Our target was the sulfur carrier subunit of molybdopterin synthase from Chloracidobacterium: MTVSTRLDIAVFGQCRALIGQPTASVQVSVPTTAAAVLAAVCRQYPQLAPFEGSLLVAVNEEYARPDTPIRAGDDVAVFPPIAGG

Our starting binder was a nanobody of 126 residues: QVQLVESGGGLVQAGGSLRLSCAASGLTFSTYTMAWFRRAPGKEREFVAAISWSGDSTYYADSVKGRFTISRDHAKNTVSLQMNSLRPEDTAVYYCAAVDKPPKNMNRMGQWYDYWGQGTRVTVSA

In silico complex, binder last:
């Protein structure tokens, strides 16, 4: 059973600069996956779309795999990798 | 321009104590979460402790909980790490880091921090 909900996704580094705010708000049906949340973020904030393939997701302060489940109440962040410079 | 400068590192015997300090400049006021990370020889950088900008929330890695205390002095624009009951495995270069307005429970990942100091070396001898 899935439920549509609004998630506030923390963003860090260049992601903050690109969208001009510290959080990305997206509507998703939970439970979902880290990959689906990242896609939703990039769809809602097109400034991030060119970077979707390199952006990282953390769920509850741990790095997520694309198939990592995300449920209502989870702490989710999207951020660029260290290799930037 | 923002600069973070660590001090207080040195050589100490196991069971001893050290107090690290991080002076921030270029921050005229702060909504920054401040944190300490460390890198031991041959290992990846790891989270040690963080303190919210208000000073009312502190966070610690399990390996240091009960032994280390993070605090901040808003008037001096500094953050400190009191390290007690030191062990040889605490040997590392310790780095101060800062990030503006992170969500309250998001403070443990180094990639989230925008500003970093150069580090101060702590060596704990057996």
């Amino acid at each position: 059973m899935t439920v549509s909900t609004r998630l506030d996704i923390a963003v860090f580094g260049q992601c903050r600069a690109l969208i001009g705010q510290p959080t990305a708000s997206v509507q998703v049906s939970v439970p979902t996956t880290a990959a689906a949340v990242l896609a939703a973020v990039c769809r809602q904030y097109p400034q991030l779309a060119p970077f979707e393939g390199s952006l990282l997701v953390a769920v509850n302060e741990e790095y997520a795999r694309p198939d990592t489940p995300i449920r209502a109440g989870d702490d989710v962040a999207v951020f660029p990798p260290i290799a930037g410079g | 321009q923002v600069q973070l400068v660590e001090s207080g590192g040195g050589l100490v015997q196991a069971g001893g104590s050290l107090r690290l300090s991080c002076a921030a400049s270029g921050l005229t006021f702060s909504t920054y979460t401040m944190a300490w990370f460390r890198r031991a020889p041959g290992k990846e950088r790891e989270f040690v402790a963080a303190i919210s900008w208000s000073g009312d929330s502190t966070y610690y890695a399990d390996s240091v909980k009960g032994r280390f205390t993070i605090s901040r002095d808003h008037a001096k624009n500094t953050v400190s790490l009191q390290m007690n009951s030191l062990r040889p495995e605490d040997t590392a270069v310790y780095y101060c880091a800062a990030v503006d307005k992170p969500p309250k429970n998001m403070n443990r990942m180094g990639q989230w921090y925008d500003y970093w100091g150069q580090g101060t070396r702590v060596t704990v001898s057996a």

The site combined a largely nonpolar patch on the target, including A10, F12, A58, Y63 and F79, with the charged residues R16, E61 and D75. The nanobody met it with its CDR3 loop, where every edit lay. I'll number each chain sequentially, without an antibody scheme. Every structure and outcome you'll hear about was computed rather than measured.

We began with P103W, at a binder proline that rested against the target's A10 and F12. Carrying this edit, the binder was predicted to bind worse than the starting design. It had no reliable pose, so I can only suggest that tryptophan was a poor substitute for a compact ring.

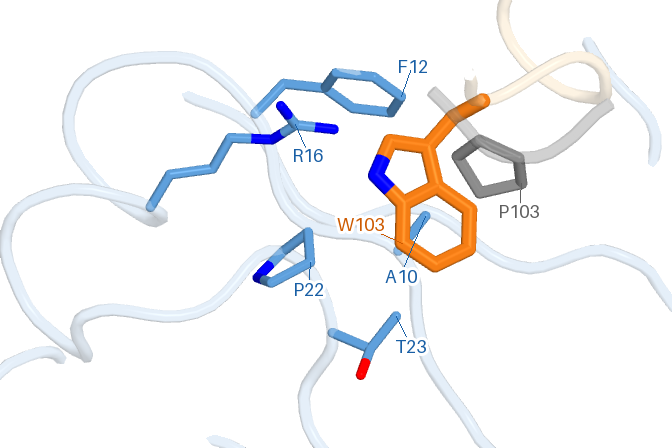
P103W overlaid on the earlier pose, with the old side chain gray, the new one orange, and target residues including A10 and F12 blue. Each close-up shows one of several predicted models, with close polar atoms joined by dashes; the text counts only contacts that most of the models share.

D100Q changed a binder aspartate whose backbone hydrogen-bonded to the target's R16. This variant's predicted affinity sank below that of the start. Its placement was uncertain, though giving up a short, negative side chain near an arginine may have mattered.

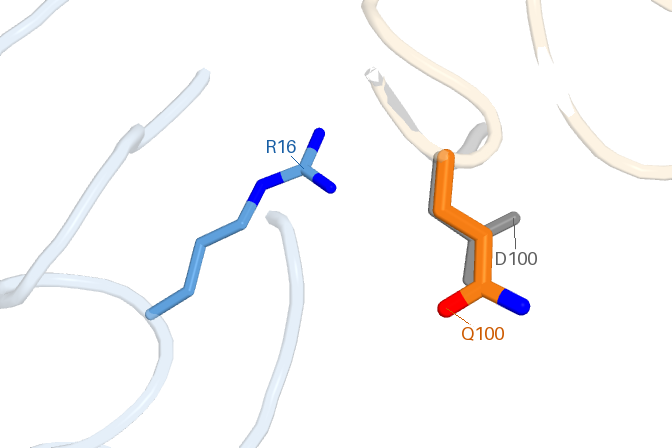
D100Q overlaid on the earlier pose, beside target R16.

Next came W112F, where the binder's tryptophan touched target F12, E61, A77 and F79. Introducing it increased the predicted affinity, and this became the best design so far. Phenylalanine kept the nonpolar partners but left E61, and the binder's R108 lost its salt bridge to that glutamate. The smaller ring perhaps fitted the hydrophobic patch more comfortably.

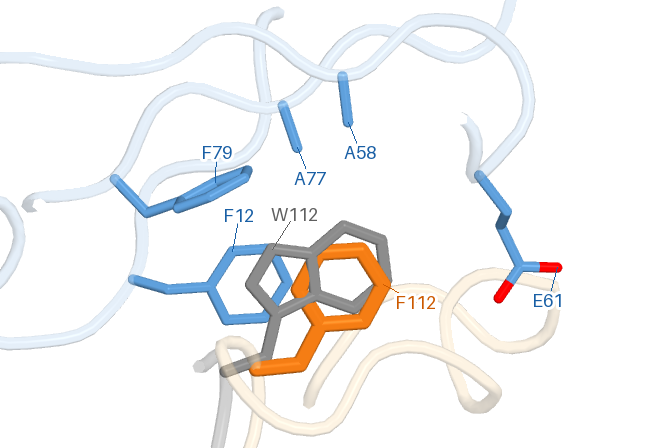
W112F among target F12, A58, E61, A77 and F79.

With W112F carried forward, M106K replaced a binder methionine lying against target A10, F12, D75 and V76. In the prediction, this seemed to hurt binding badly, and no trustworthy pose emerged. Even with D75 nearby, a charge probably sat poorly among those nonpolar neighbors.

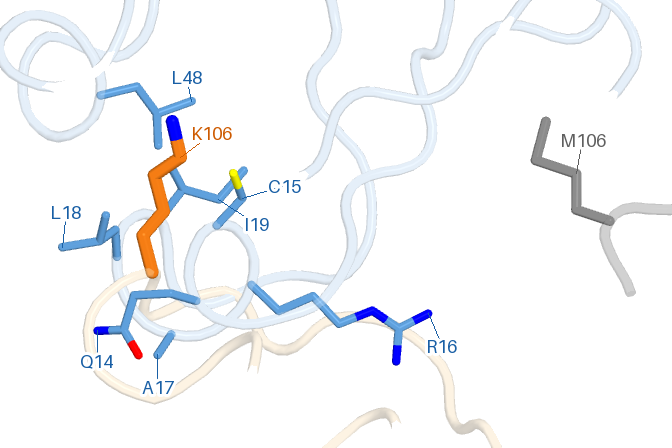
M106K overlaid on the earlier pose, with target residues including Q14, C15 and R16.

M109G removed a binder side chain that touched target A58, E61 and Y63. The result was a far weaker predicted hit than the best design so far. Its contacts were unresolved, but glycine would be expected both to leave a gap and to loosen the loop.

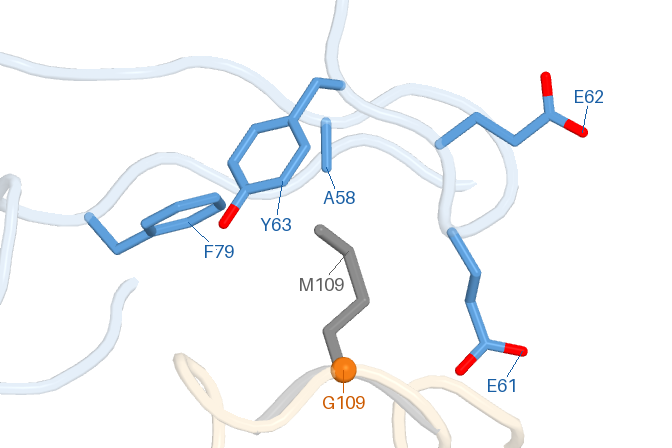
M109G overlaid on the earlier pose, near target A58, E61 and Y63.

P102E took out a binder proline that leaned on the target's F12. With it, the binder was expected to bind much less avidly, and it could not be placed with confidence. A flexible, charged glutamate was presumably a poor partner for that aromatic ring.

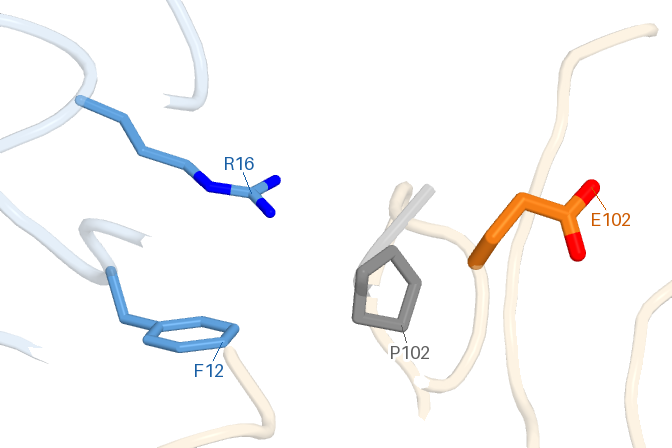
P102E overlaid on the earlier pose, beside target F12 and R16.

M106N brought us back to the methionine on target A10, F12, D75 and V76. Carrying asparagine, the binder was predicted to bind far worse, with no dependable pose. Since a neutral polar residue fared as badly as lysine in broad terms, the likely common cause was the loss of methionine's hydrophobic packing.

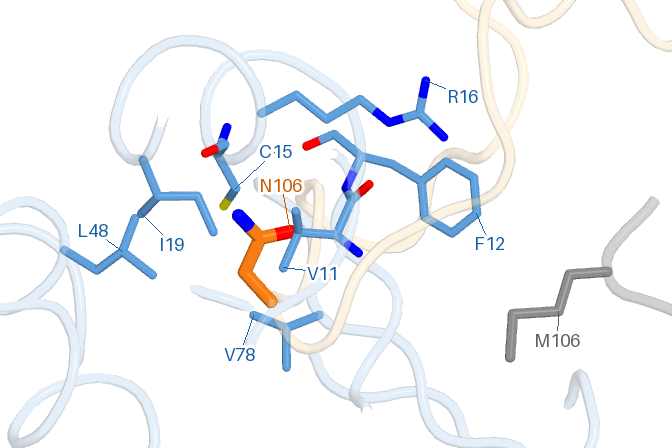
M106N overlaid on the earlier pose, with target residues including V11, F12 and V78.

P103N revisited the proline beside target A10 and F12. This variant's computed affinity fell far below the best design so far, and its pose was doubtful. Asparagine is small, so bulk alone could not explain this position. Proline's rigidity and nonpolar surface probably counted.

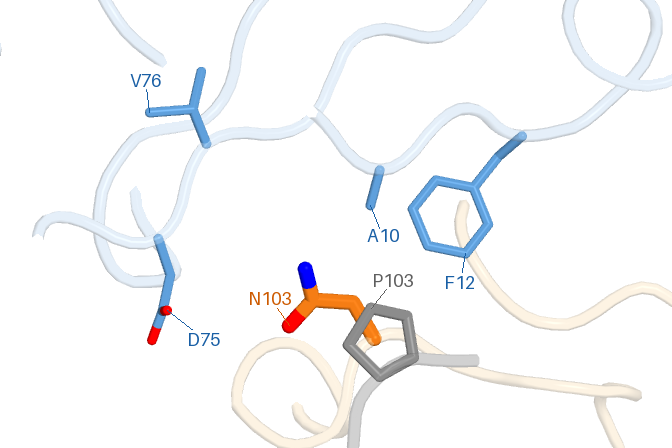
P103N with target A10, F12, D75 and V76.

R108H changed a binder arginine that lay against the target's E61 and hydrogen-bonded to it through the backbone. Introducing histidine sharply decreased the predicted affinity. No firm contacts could be assigned, but the shorter ring may have been unable to lie along E61 as arginine did.

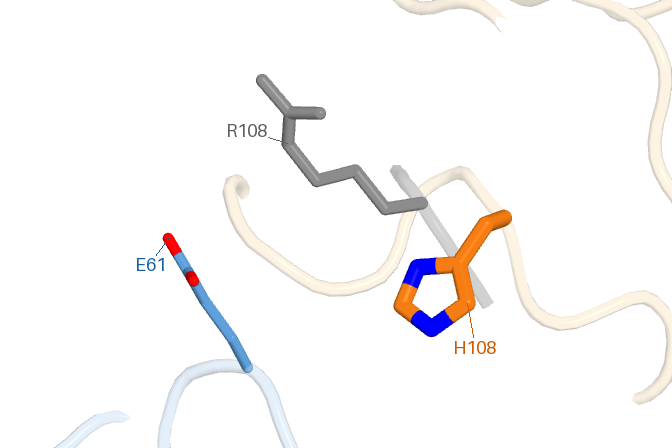
R108H beside target E61.

G110A added a methyl group at a binder glycine with no steady target contact. By the computation, it seemed to help binding greatly, and it joined W112F in the best design so far. The alanine itself only grazed target I82. Elsewhere, binder P103 reached target P22 and T23, and binder K104 formed a salt bridge with target D75, while M106 and F112 lost touch with target V76 and A77, respectively. My reading is that alanine restricted the backbone and settled the whole loop into a better fit.

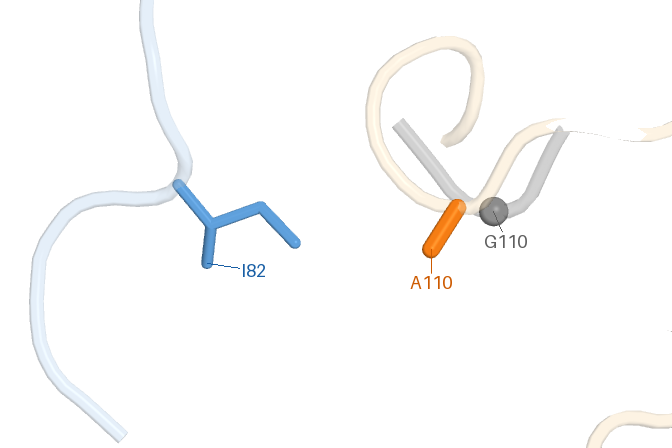
G110A beside target I82.

On that background, N107H altered a binder residue whose backbone hydrogen-bonded to target E61. This binder was a weaker predicted hit than the best design so far. The bond survived, but P103's contacts with target P22 and T23 disappeared, as did K104's salt bridge. Histidine may have nudged the loop out of position.

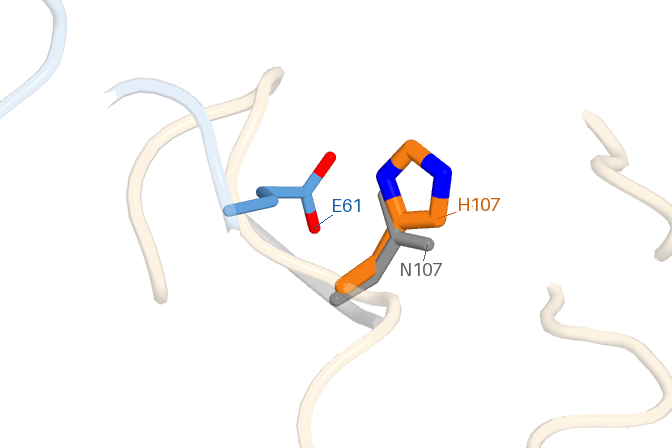
N107H beside target E61.

M109Q replaced a methionine that now spanned target A58, E61, E62, Y63 and F79. With glutamine, the binder was expected to hold the target far less avidly. Its pose was unclear, but the two side chains are similar in length, which suggested that nonpolar character mattered here.

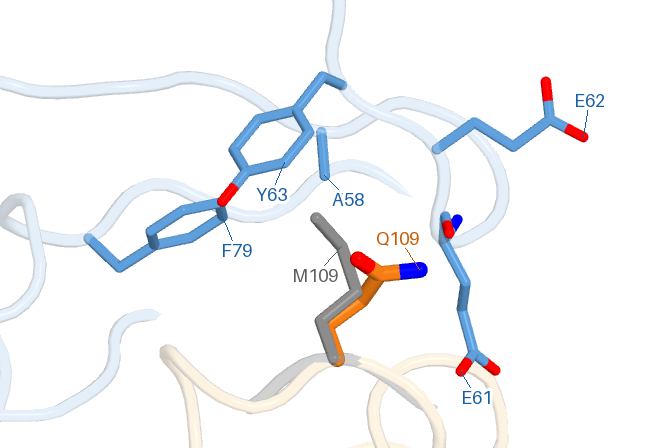
M109Q overlaid on the earlier pose, near target A58, Y63 and F79.

P103Q changed the proline now touching target A10, F12, P22 and T23. Carrying it, the binder was predicted to bind far worse. Glutamine kept only A10. Binder P102 also left target F12, M106 left E61, and K104 lost its salt bridge. Regaining R108's bridge to E61 and F112's contact with A77 did not compensate. The proline apparently braced its neighbors as well as making contacts itself.

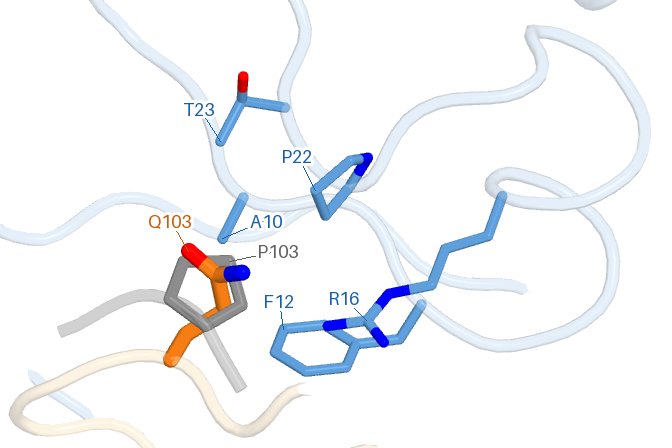
P103Q with target A10, F12, R16, P22 and T23.

M109Y put an aromatic ring where methionine met target A58, E61, E62, Y63 and F79. The variant's modelled affinity dropped far below the best design so far, without a convincing pose. Despite the aromatic neighbors, tyrosine was perhaps too wide and rigid for the space.

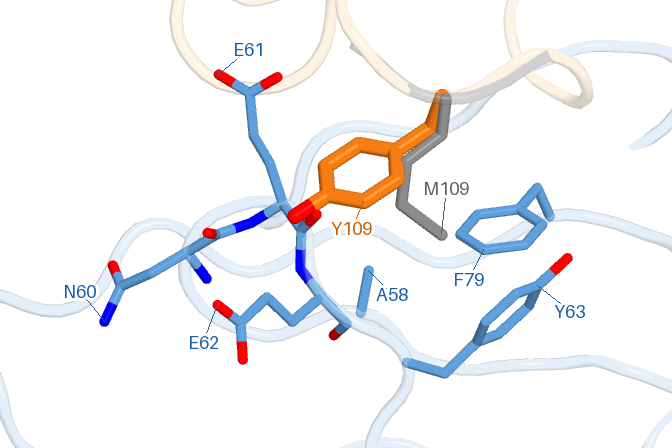
M109Y overlaid on the earlier pose, near target A58, Y63 and F79.

R108I returned to the arginine that lay along target E61 and bonded to it through the backbone. Introducing isoleucine greatly decreased the predicted affinity. It still touched E61, but the hydrogen bond was gone. Binder M109 lost target E62, F112 traded E61 for A77, and binder K101 gained a backbone bond to target R16. Branching close to the backbone may have distorted this stretch.

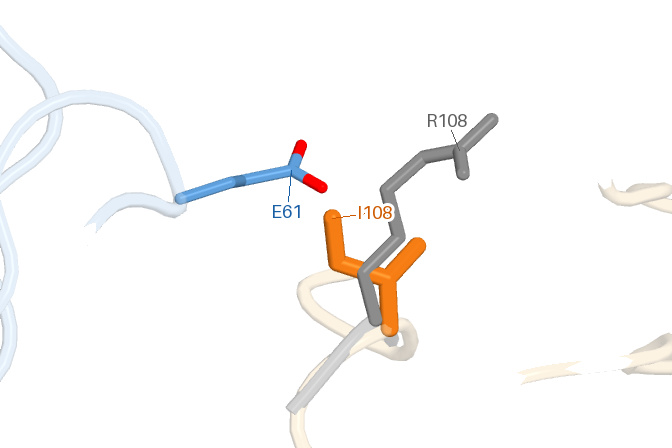
R108I beside target E61.

D100E lengthened the aspartate whose backbone bonded to target R16, while keeping its charge. In the prediction, this seemed to hurt binding. That bond remained, and R108's salt bridge and F112's contact with target A77 returned, but P103 left target P22 and T23, and K104 parted from D75. Together with D100Q, this suggested that charge was not enough and that aspartate's short length mattered.

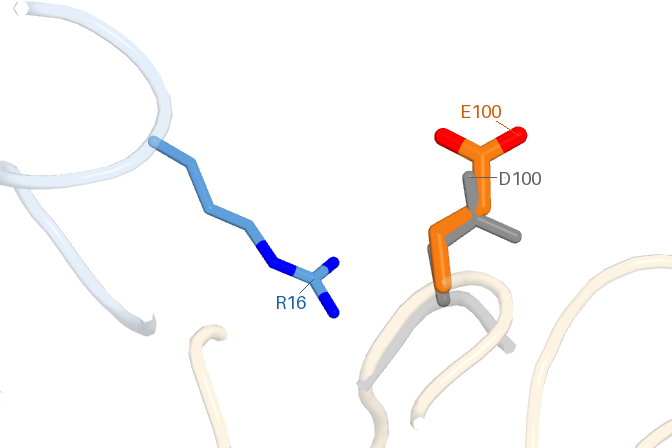
D100E beside target R16.

Q111N shortened a binder glutamine that hydrogen-bonded to target Y63 and nestled against Y63, F79 and I82. This binder was a stronger predicted hit, and it became the best design so far. Asparagine kept all those contacts and added a hydrogen bond to the backbone of target P80. The shorter side chain probably positioned its amide to serve both partners.

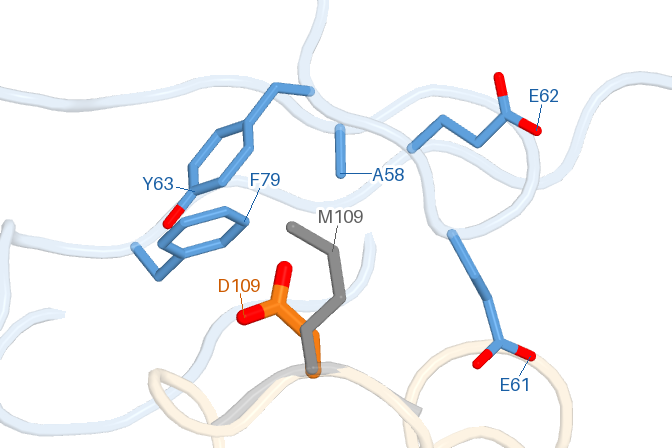
D109 from the M109D edit overlaid on the earlier pose, near target A58, E61, E62, Y63 and F79.



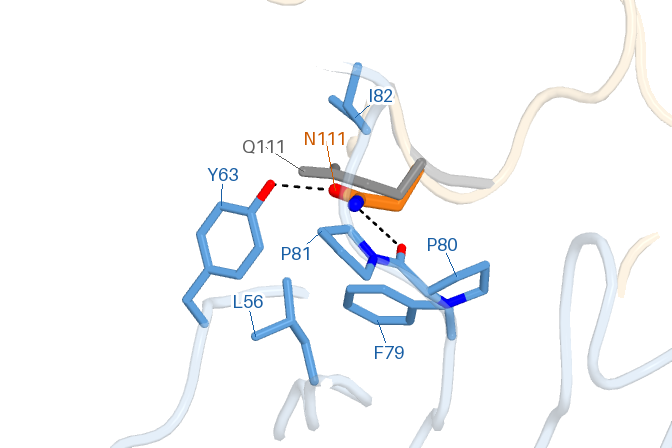
Q111N among target residues including Y63, F79, P80 and I82.

With Q111N retained, M109R replaced the methionine against target A58, E61, E62, Y63 and F79. With arginine, the binder was expected to bind far less avidly, and no settled pose appeared. M109D, tried just before Q111N, had likewise been predicted to bind far worse than the best design at that point, also without a reliable pose. Neither charge suited this position, despite the two target glutamates, so it probably called for a flexible, nonpolar chain.

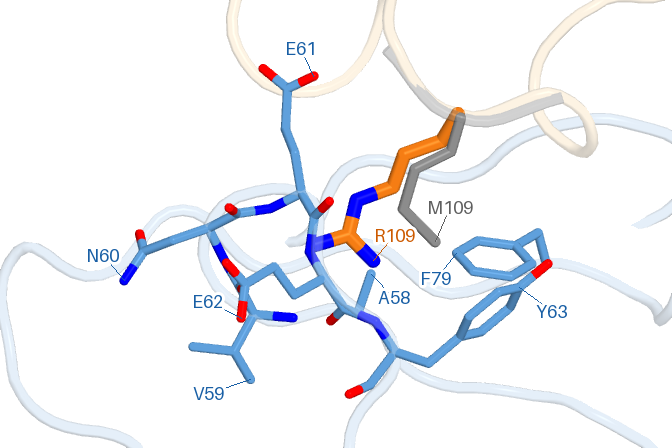
M109R overlaid on the earlier pose, near target E61, E62 and Y63.

The best design overall was W112F/G110A/Q111N, predicted to bind far better than the start, with a confidently modelled interface: QVQLVESGGGLVQAGGSLRLSCAASGLTFSTYTMAWFRRAPGKEREFVAAISWSGDSTYYADSVKGRFTISRDHAKNTVSLQMNSLRPEDTAVYYCAAVDKPPKNMNRMANFYDYWGQGTRVTVSA

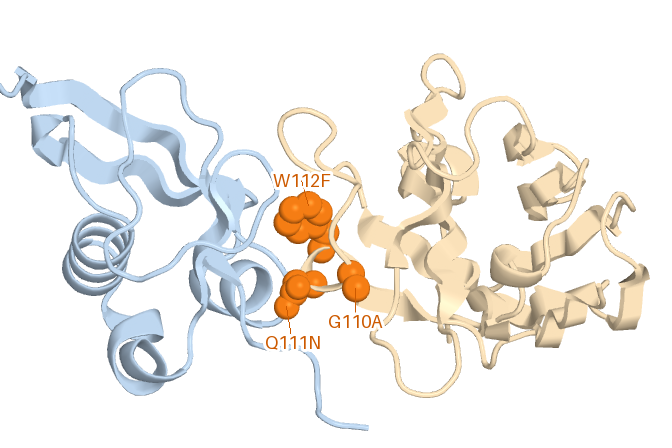
The final complex, with the target pale blue, the binder pale orange, and side chains that differ from the start as orange spheres.

So what did this target want from a binder? The predictions favored a nonpolar core in CDR3: prolines at 102 and 103 against target F12, methionine at 106 across A10 and F12, methionine at 109 against A58, Y63 and F79, and phenylalanine over tryptophan at 112. They also favored alanine over glycine at 110, probably for the loop's shape.

Around that core, they favored asparagine at 111 for hydrogen bonds to target Y63 and P80, and the best design paired binder K104 with target D75. Binder D100, N107 and R108 bonded to target R16 or E61 through their backbones, yet every replacement tried there lowered the predicted affinity. The other things to avoid were losing either proline, putting polar or charged residues in place of the methionines, and either emptying position 109 or filling it with a broad ring.